Researcher: The site on this target, a Mor transcription activator domain-containing protein from Alphaproteobacteria, is mostly loop, with tyrosine rings set among charged side chains and exposed backbone. A binder has to cover the rings while replacing the hydrogen bonds that nearby polar groups would otherwise make with water.

The target sequence is: MTERLSEDLRELLGDEDFLKLVENFGGDRLYVPQSVTETKVSNALGEEAAAKLAKRYGGDYPRIPLARAFRARHYRSALGLTNPEVADRLGMTVSGVEKLFSRHPAKRAPRPRAVDARQADLFD

The starting design, a 76-residue minibinder, is: SKAREEELRRARVEIDAKMEIIFRELARLGELASEEGLYRNINKVGNAMKKEFPELSDQEVHERAQARGEKVFREQ

This is the structural model for those sequences.
Amino acid sequence: MTERLSEDLRELLGDEDFLKLVENFGGDRLYVPQSVTETKVSNALGEEAAAKLAKRYGGDYPRIPLARAFRARHYRSALGLTNPEVADRLGMTVSGVEKLFSRHPAKRAPRPRAVDARQADLFD
Amino acid sequence: SKAREEELRRARVEIDAKMEIIFRELARLGELASEEGLYRNINKVGNAMKKEFPELSDQEVHERAQARGEKVFREQ
């Protein structure tokens, strides 16, 4: 069974660097230079991640996935964002994000409350 | 330096003009009929132009080839 480019990129880079890749270049055909010194790729991802891409895709133009489900899950699970906040990040409607999470569930991580947020809770 | 900057400006004008001619001819010959053919030819043109314009970085040459090839592809 042929693995998807998205899964290959995640395995190559790890989730943190894969996130940077798709946030910066998702949906584009990205030229991957063989050099990592002061390139578009290394400026966005750092030289270590750029070197990994260069070894696998150097001189090529892979189409970088949009990775909306991965990004939505990350924003929810790691950053604790609400559906409206995820929608803003992805350029989607809140309804679209709700449908996305019905297919790709993710628990929202708790995030530290600001003093004002705790005060607002007290006034419920 | 100023002399280096002028060299690069002239190279950029020349490489863009050459690539326009090359990609228009590739399109006329049917070599850009598919996305697969487009990126194969972008790579070939980028590699050839890198040799001809060593003063420009690999990244810049290939990005210019991609931009010109994609533009011609959209317009055909």

How do they meet?

Modeller: All the structures and binding changes here are computed predictions, not measurements. From the binder's second helix, E35, Y39, I42 and N43 face the target's R29, G59, Y61 and R63. From its third helix, D58, Q59, H62 and Q66 meet the target's R29, Y31, P33, T39, K40 and Y61. Each variant is compared with the working design, the best one so far.

Researcher: Take N43->L with H62->Q. Binder N43 hydrogen-bonds to the backbone of target G59, while H62 rests against target Y31 and hydrogen-bonds to Y61. Summarise the predicted consequence.

Modeller: Greatly reduced binding, with no reliable placement of the binder. Leucine has no side-chain hydrogen bond to offer and glutamine has no ring, so either substitution could be responsible.

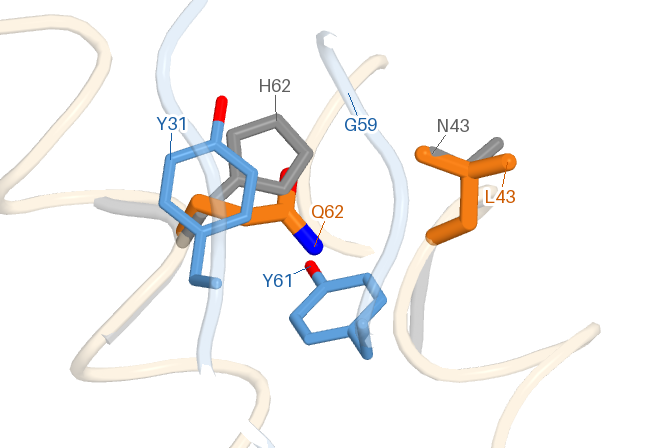
N43->L and H62->Q are laid onto the earlier pose, with old side chains gray, new ones orange, and target Y31, G59 and Y61 blue. Here and below, any dashes link polar atoms that lie close in one sampled model; a bond that most other predictions lack is treated as absent in the text.

Researcher: Binder Q59 lies against target P33, T39 and K40 and hydrogen-bonds to the K40 backbone. Gain, loss or no change from Q59->E?

Modeller: A large predicted gain, and this becomes the working design. Glutamate keeps the backbone bond and the packing against P33 and T39. It adds no contact that explains the gain, though its negative charge may suit the backbone amide and the nearby lysine.

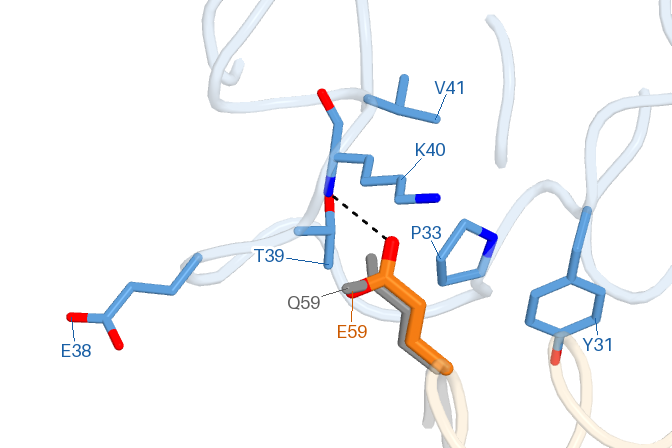
Q59->E is shown with target Y31, P33, T39 and K40.

Researcher: Say we put E35->W and N43->Y into the binder. E35 forms salt bridges with target R29 and R63, and N43 now only grazes target G59 and Y61. Gain, loss or no real change?

Modeller: A large predicted loss. Both aromatic side chains merely brush those same neighbours. Giving up the salt bridges is a plausible cause, though the tyrosine may contribute.

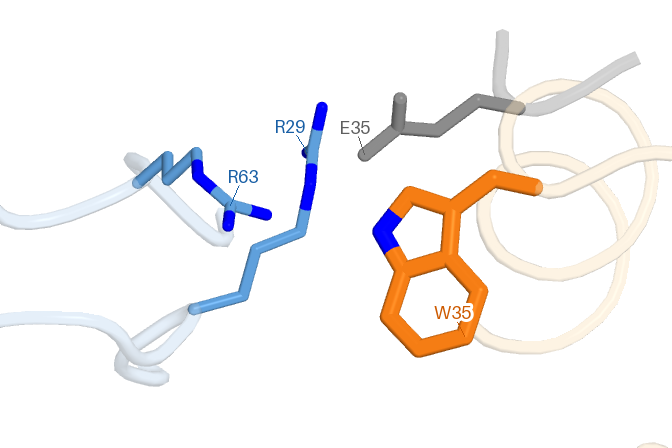
E35->W is shown with target R29 and R63.

Researcher: Binder Y39 sits against target R29 and Y61. Is Y39->V bad news for binding?

Modeller: Yes, the prediction is much worse, and the binder has no dependable pose. A short, branched valine probably cannot span the arginine and tyrosine as a flat ring does.

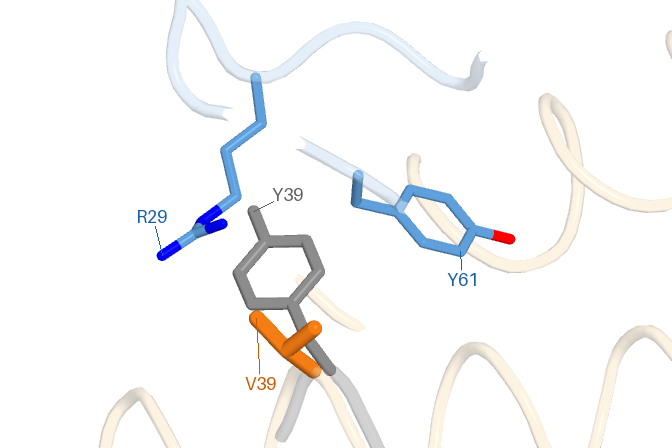
Y39->V is shown with target R29 and Y61.

Researcher: What is the expected affinity change for Y39->W, which puts a larger ring by those same target residues?

Modeller: A large decrease. Tryptophan still lies against R29 and Y61, so the contacts do not explain it. Together with the valine result, it suggests that tyrosine's particular shape or its hydroxyl matters more than bulk.

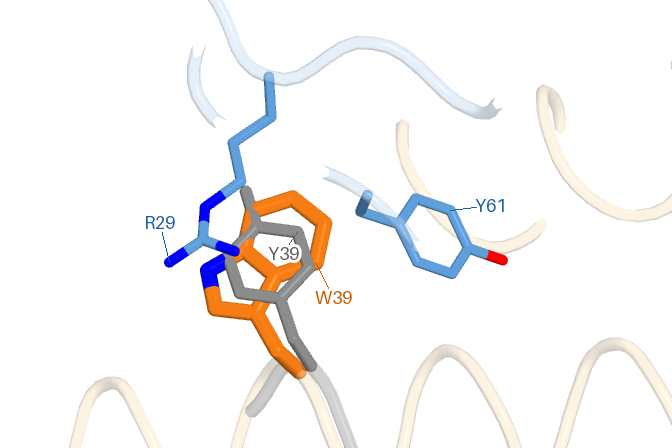
Y39->W is shown with target R29 and Y61.

Researcher: Binder E59 touches target P33 and T39 and bonds to the K40 backbone. Summarise the predicted effect of E59->W.

Modeller: Sharply reduced binding. Tryptophan keeps the packing but loses the backbone bond, and binder D58 stops packing against target Y31. The position seems to need a hydrogen-bond acceptor.

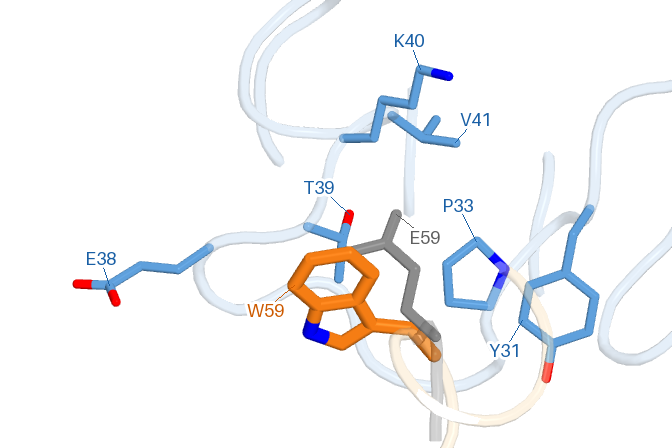
E59->W is shown with target Y31, P33, T39 and K40.

Researcher: Binder I42 leans on target Y61, while D58 both packs against and hydrogen-bonds to target Y31. Gain, loss or no change from I42->M with D58->L?

Modeller: A large computed loss. The binder shifts, methionine finds no lasting contact, and leucine only skims Y31. Losing the hydrogen bond could matter, as could trading a compact side chain for a flexible one.

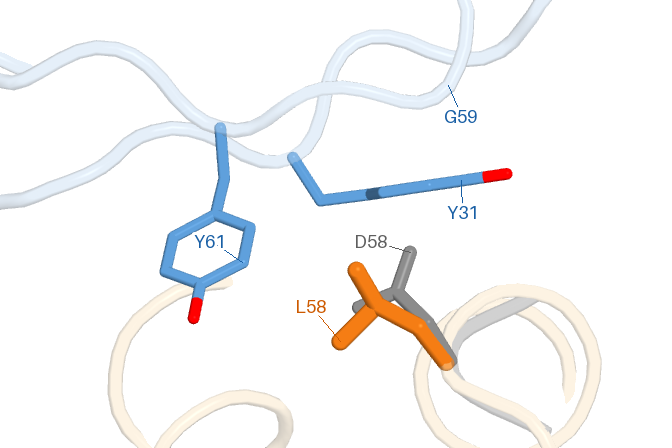
D58->L is shown with target Y31, G59 and Y61, with the old binder laid onto the new pose.

Researcher: Suppose the binder carries E70->Q, at a third-helix position that just brushes target R29. Gain, loss or no real change?

Modeller: No real change is predicted, so E70 stays. Glutamine brushes target D28 instead, and the position is probably too peripheral for this swap to count.

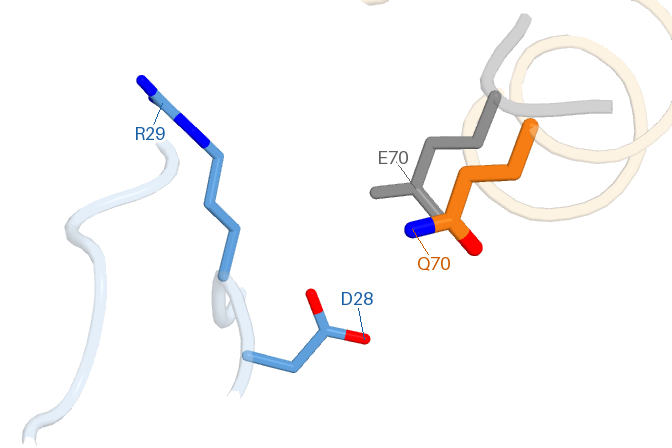
E70->Q is shown with target D28 and R29.

Researcher: Binder N43 lightly touches target G59 and Y61, and D58 bonds to target Y31. Is N43->E with D58->H bad news?

Modeller: Yes, predicted binding is far weaker, with no trustworthy pose. Glutamate may be repelled by target D60, and histidine may fit poorly beside Y31, but their effects cannot be separated.

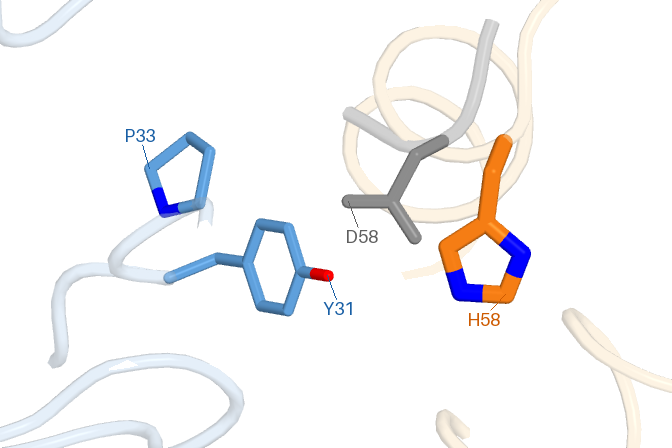
D58->H is shown with target Y31 and P33.

Researcher: Binder Q66 hydrogen-bonds to the backbone of target R29 and rests on Y61. What affinity change is expected for Q66->E?

Modeller: A large decrease. The Y61 packing survives, but the hydrogen bond goes. Glutamine's amide can donate to a backbone carbonyl and glutamate cannot, which is probably why the swap that helps at binder position 59 hurts here.

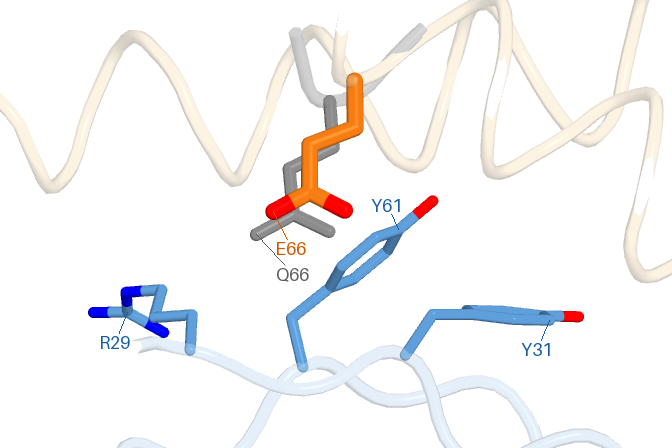
Q66->E is shown with target R29, Y31 and Y61.

Researcher: Binder Y39 covers target R29 and Y61, and E63, in the third helix, forms a salt bridge with target K40. Summarise the prediction for Y39->L with E63->S.

Modeller: Much reduced binding, and the binder's position becomes uncertain. Leucine lacks the ring and serine the charge. The other substitutions at 39 make leucine a suspect, without clearing serine.

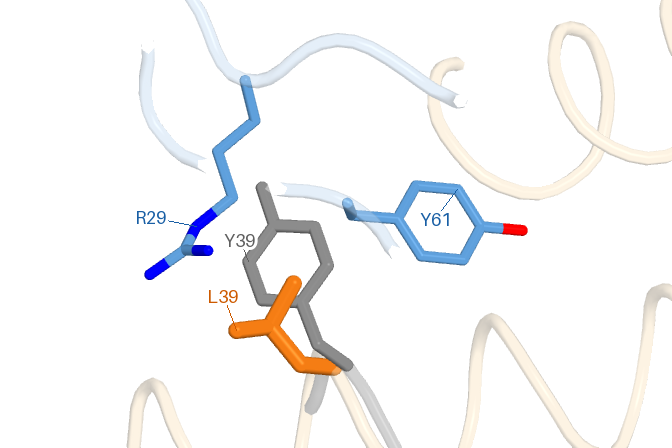
Y39->L is shown with target R29 and Y61.

Researcher: Back to binder E59, beside target P33 and T39 and bonded to the K40 backbone. Gain, loss or no change from E59->I?

Modeller: A large predicted loss. Like tryptophan, isoleucine keeps the packing but gives up the backbone bond, and binder D58 again loses its packing against target Y31. Hydrophobic contact apparently cannot replace that polar anchor.

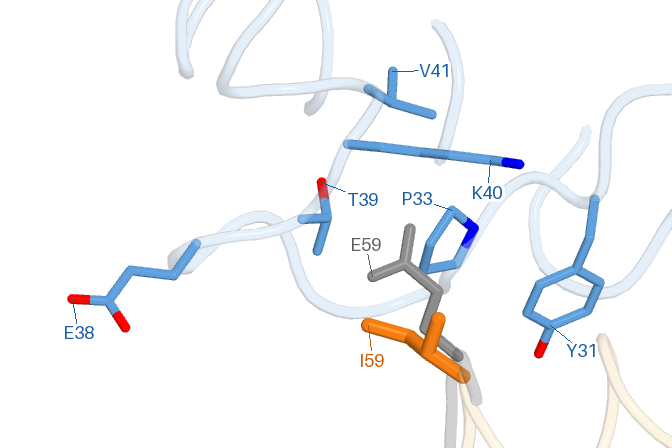
E59->I is shown with target Y31, P33, T39 and K40.

Researcher: Say we combine N43->L with Q66->V. N43 grazes target G59 and Y61, while Q66 meets the target's R29 backbone and Y61. Gain, loss or no real change?

Modeller: A large modelled loss, with no credible docking arrangement. Valine, like glutamate, cannot donate the bond that Q66 makes, although the leucine may share the blame.

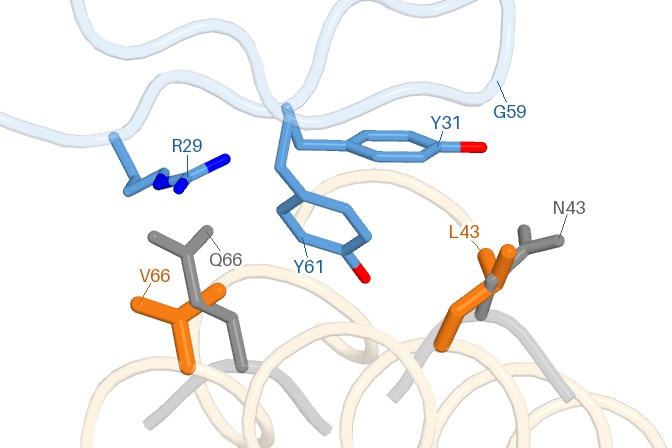
Q66->V and N43->L are shown with target R29, Y31, G59 and Y61.

Researcher: Binder H62 lies against target Y31 and hydrogen-bonds to Y61. Is H62->V alone bad news?

Modeller: Yes, predicted binding falls steeply, and no clear pose emerges. Histidine offers a ring and a polar nitrogen together, and valine probably cannot engage both tyrosines without them.

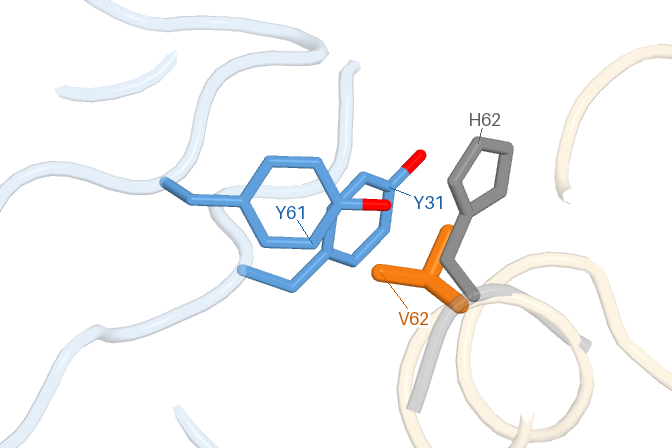
H62->V is laid onto the earlier pose beside target Y31 and Y61.

Researcher: Binder N43 only skims target G59 and Y61, and D58 packs against and bonds to target Y31. What is the expected affinity change for N43->K with D58->E?

Modeller: An increase, and both substitutions join E59 in the working design. Lysine forms a salt bridge with target D60 and lies against Y61. Glutamate keeps the Y31 contacts, adds packing against target P33 and Q34, and hydrogen-bonds to the backbone of Q34 and S35. Longer reach and matching charge probably help, but neither substitution can take the credit alone.

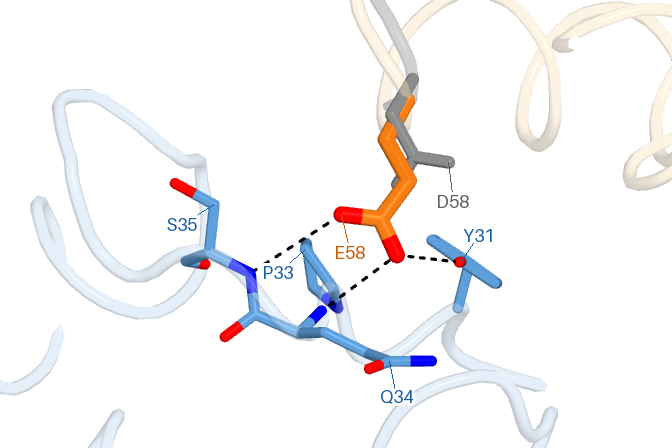
D58->E is shown with target Y31, P33, Q34 and S35.

Researcher: L32 and S34 sit in a binder loop, with no consistent target contact. Summarise the predicted consequence of L32->I with S34->T.

Modeller: Essentially unaltered binding, and the pair is not kept. Neither new side chain engages the target steadily, which is the likely reason.

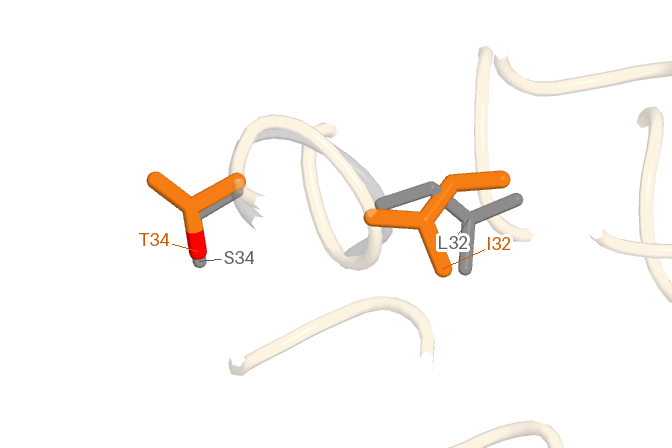
L32->I and S34->T are shown, with no target residue near enough to draw.

Researcher: Binder I42 touches target Y61. H62 now packs against both target Y31 and Y61, with side-chain and backbone hydrogen bonds to Y61. Gain, loss or no change from I42->F with H62->N?

Modeller: A large predicted loss, and the binder cannot be placed reliably. Phenylalanine may crowd Y61, while asparagine is polar but has no ring. Either could be the cause.

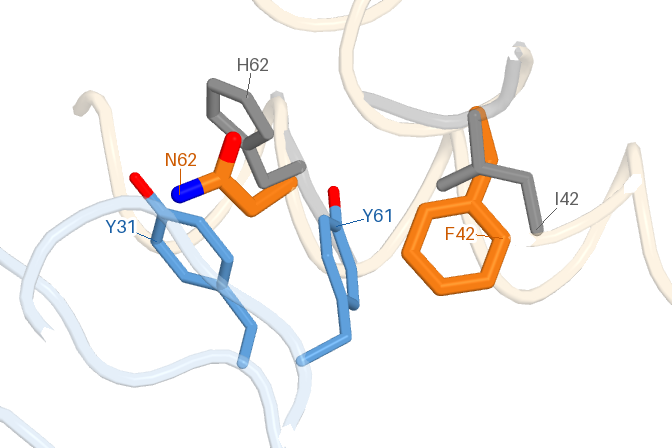
H62->N and I42->F are laid onto the earlier pose beside target Y31 and Y61.

Researcher: Suppose we make E63->D, where the binder's glutamate lies along target K40 and pairs with its charge. Gain, loss or no real change?

Modeller: No real change in the prediction, so E63 stays. Aspartate loses the packing but keeps the salt bridge, suggesting that length matters little here while the charge remains.

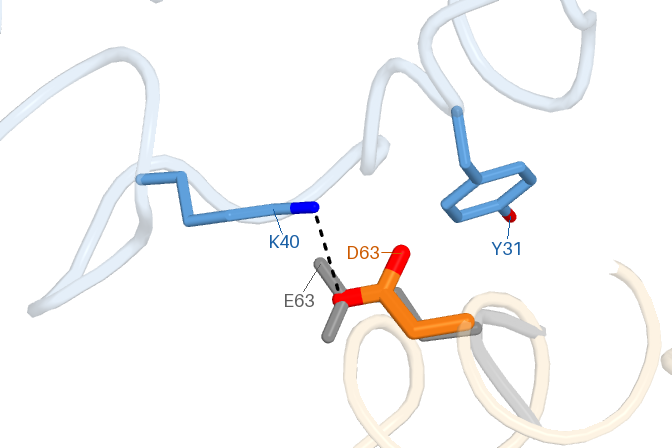
E63->D is shown with target Y31 and K40.

Researcher: Binder Y39 rests against target R29 and Y61, and H62 engages target Y31 and Y61. Is Y39->W with H62->F bad news?

Modeller: Yes, it is predicted to bind far worse. Both rings keep their packing and the backbone bond to Y61 persists, but histidine's side-chain bond is gone. Binder E35 also loses its salt bridges to target R29 and R63, and binder E70 comes near the like charge of target D28. Since Y39->W hurts on its own in the earlier working design, phenylalanine's share is unclear.

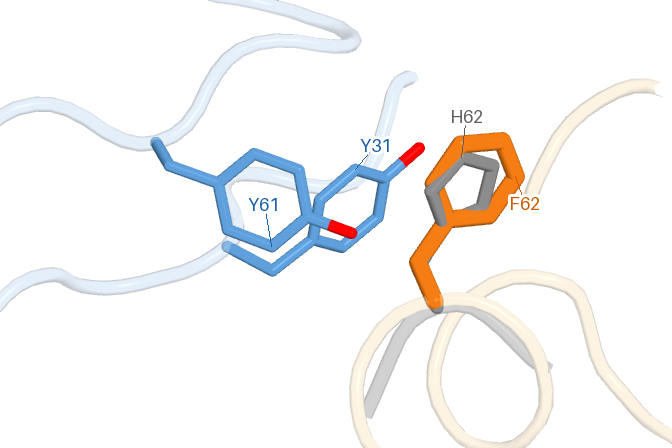
H62->F is shown with target Y31 and Y61.

Researcher: Which design ranks best overall?

Modeller: The one carrying Q59->E, N43->K and D58->E. It is predicted to bind far better than the start, with a confidently modelled interface.

Its sequence is: SKAREEELRRARVEIDAKMEIIFRELARLGELASEEGLYRNIKKVGNAMKKEFPELSEEEVHERAQARGEKVFREQ

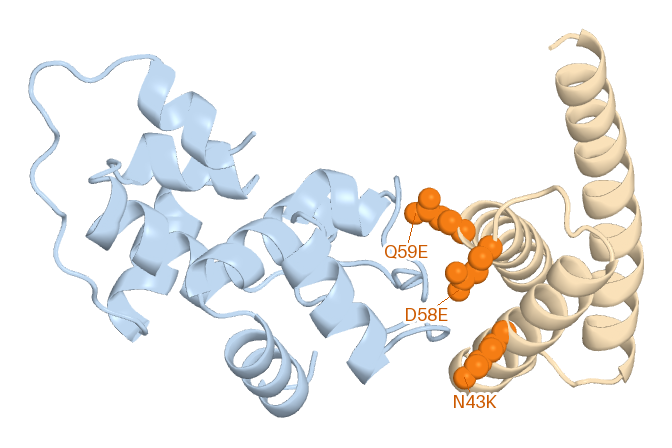
The whole final complex is shown with the target pale blue, the binder pale orange, and the side chains that differ from the start as orange spheres.

Researcher: What does this target want from a binder?

Modeller: The predictions favor a close fit around target Y31 and Y61, supported by hydrogen bonds to the loop backbone. On the binder's third helix, that means histidine at 62 to engage both tyrosines, glutamine at 66 as a likely donor to the target's R29 backbone, and glutamate at 59 as a likely acceptor from its K40 backbone. On the second helix, they favor tyrosine at 39 over smaller or larger replacements.

As a pair, they favor lysine at binder position 43, facing target D60, and glutamate at 58, reaching target Q34 and S35. Either acid at 63 serves target K40. Binder E35 against the target's arginines and I42 against Y61 look worth keeping, though both are only changed alongside other residues.

Mild substitutions at binder positions 32, 34 and 70 make little predicted difference. What the predictions advise against is trading a hydrogen bond or salt bridge for hydrophobic bulk, or putting an acid where the target's backbone appears to need a donor.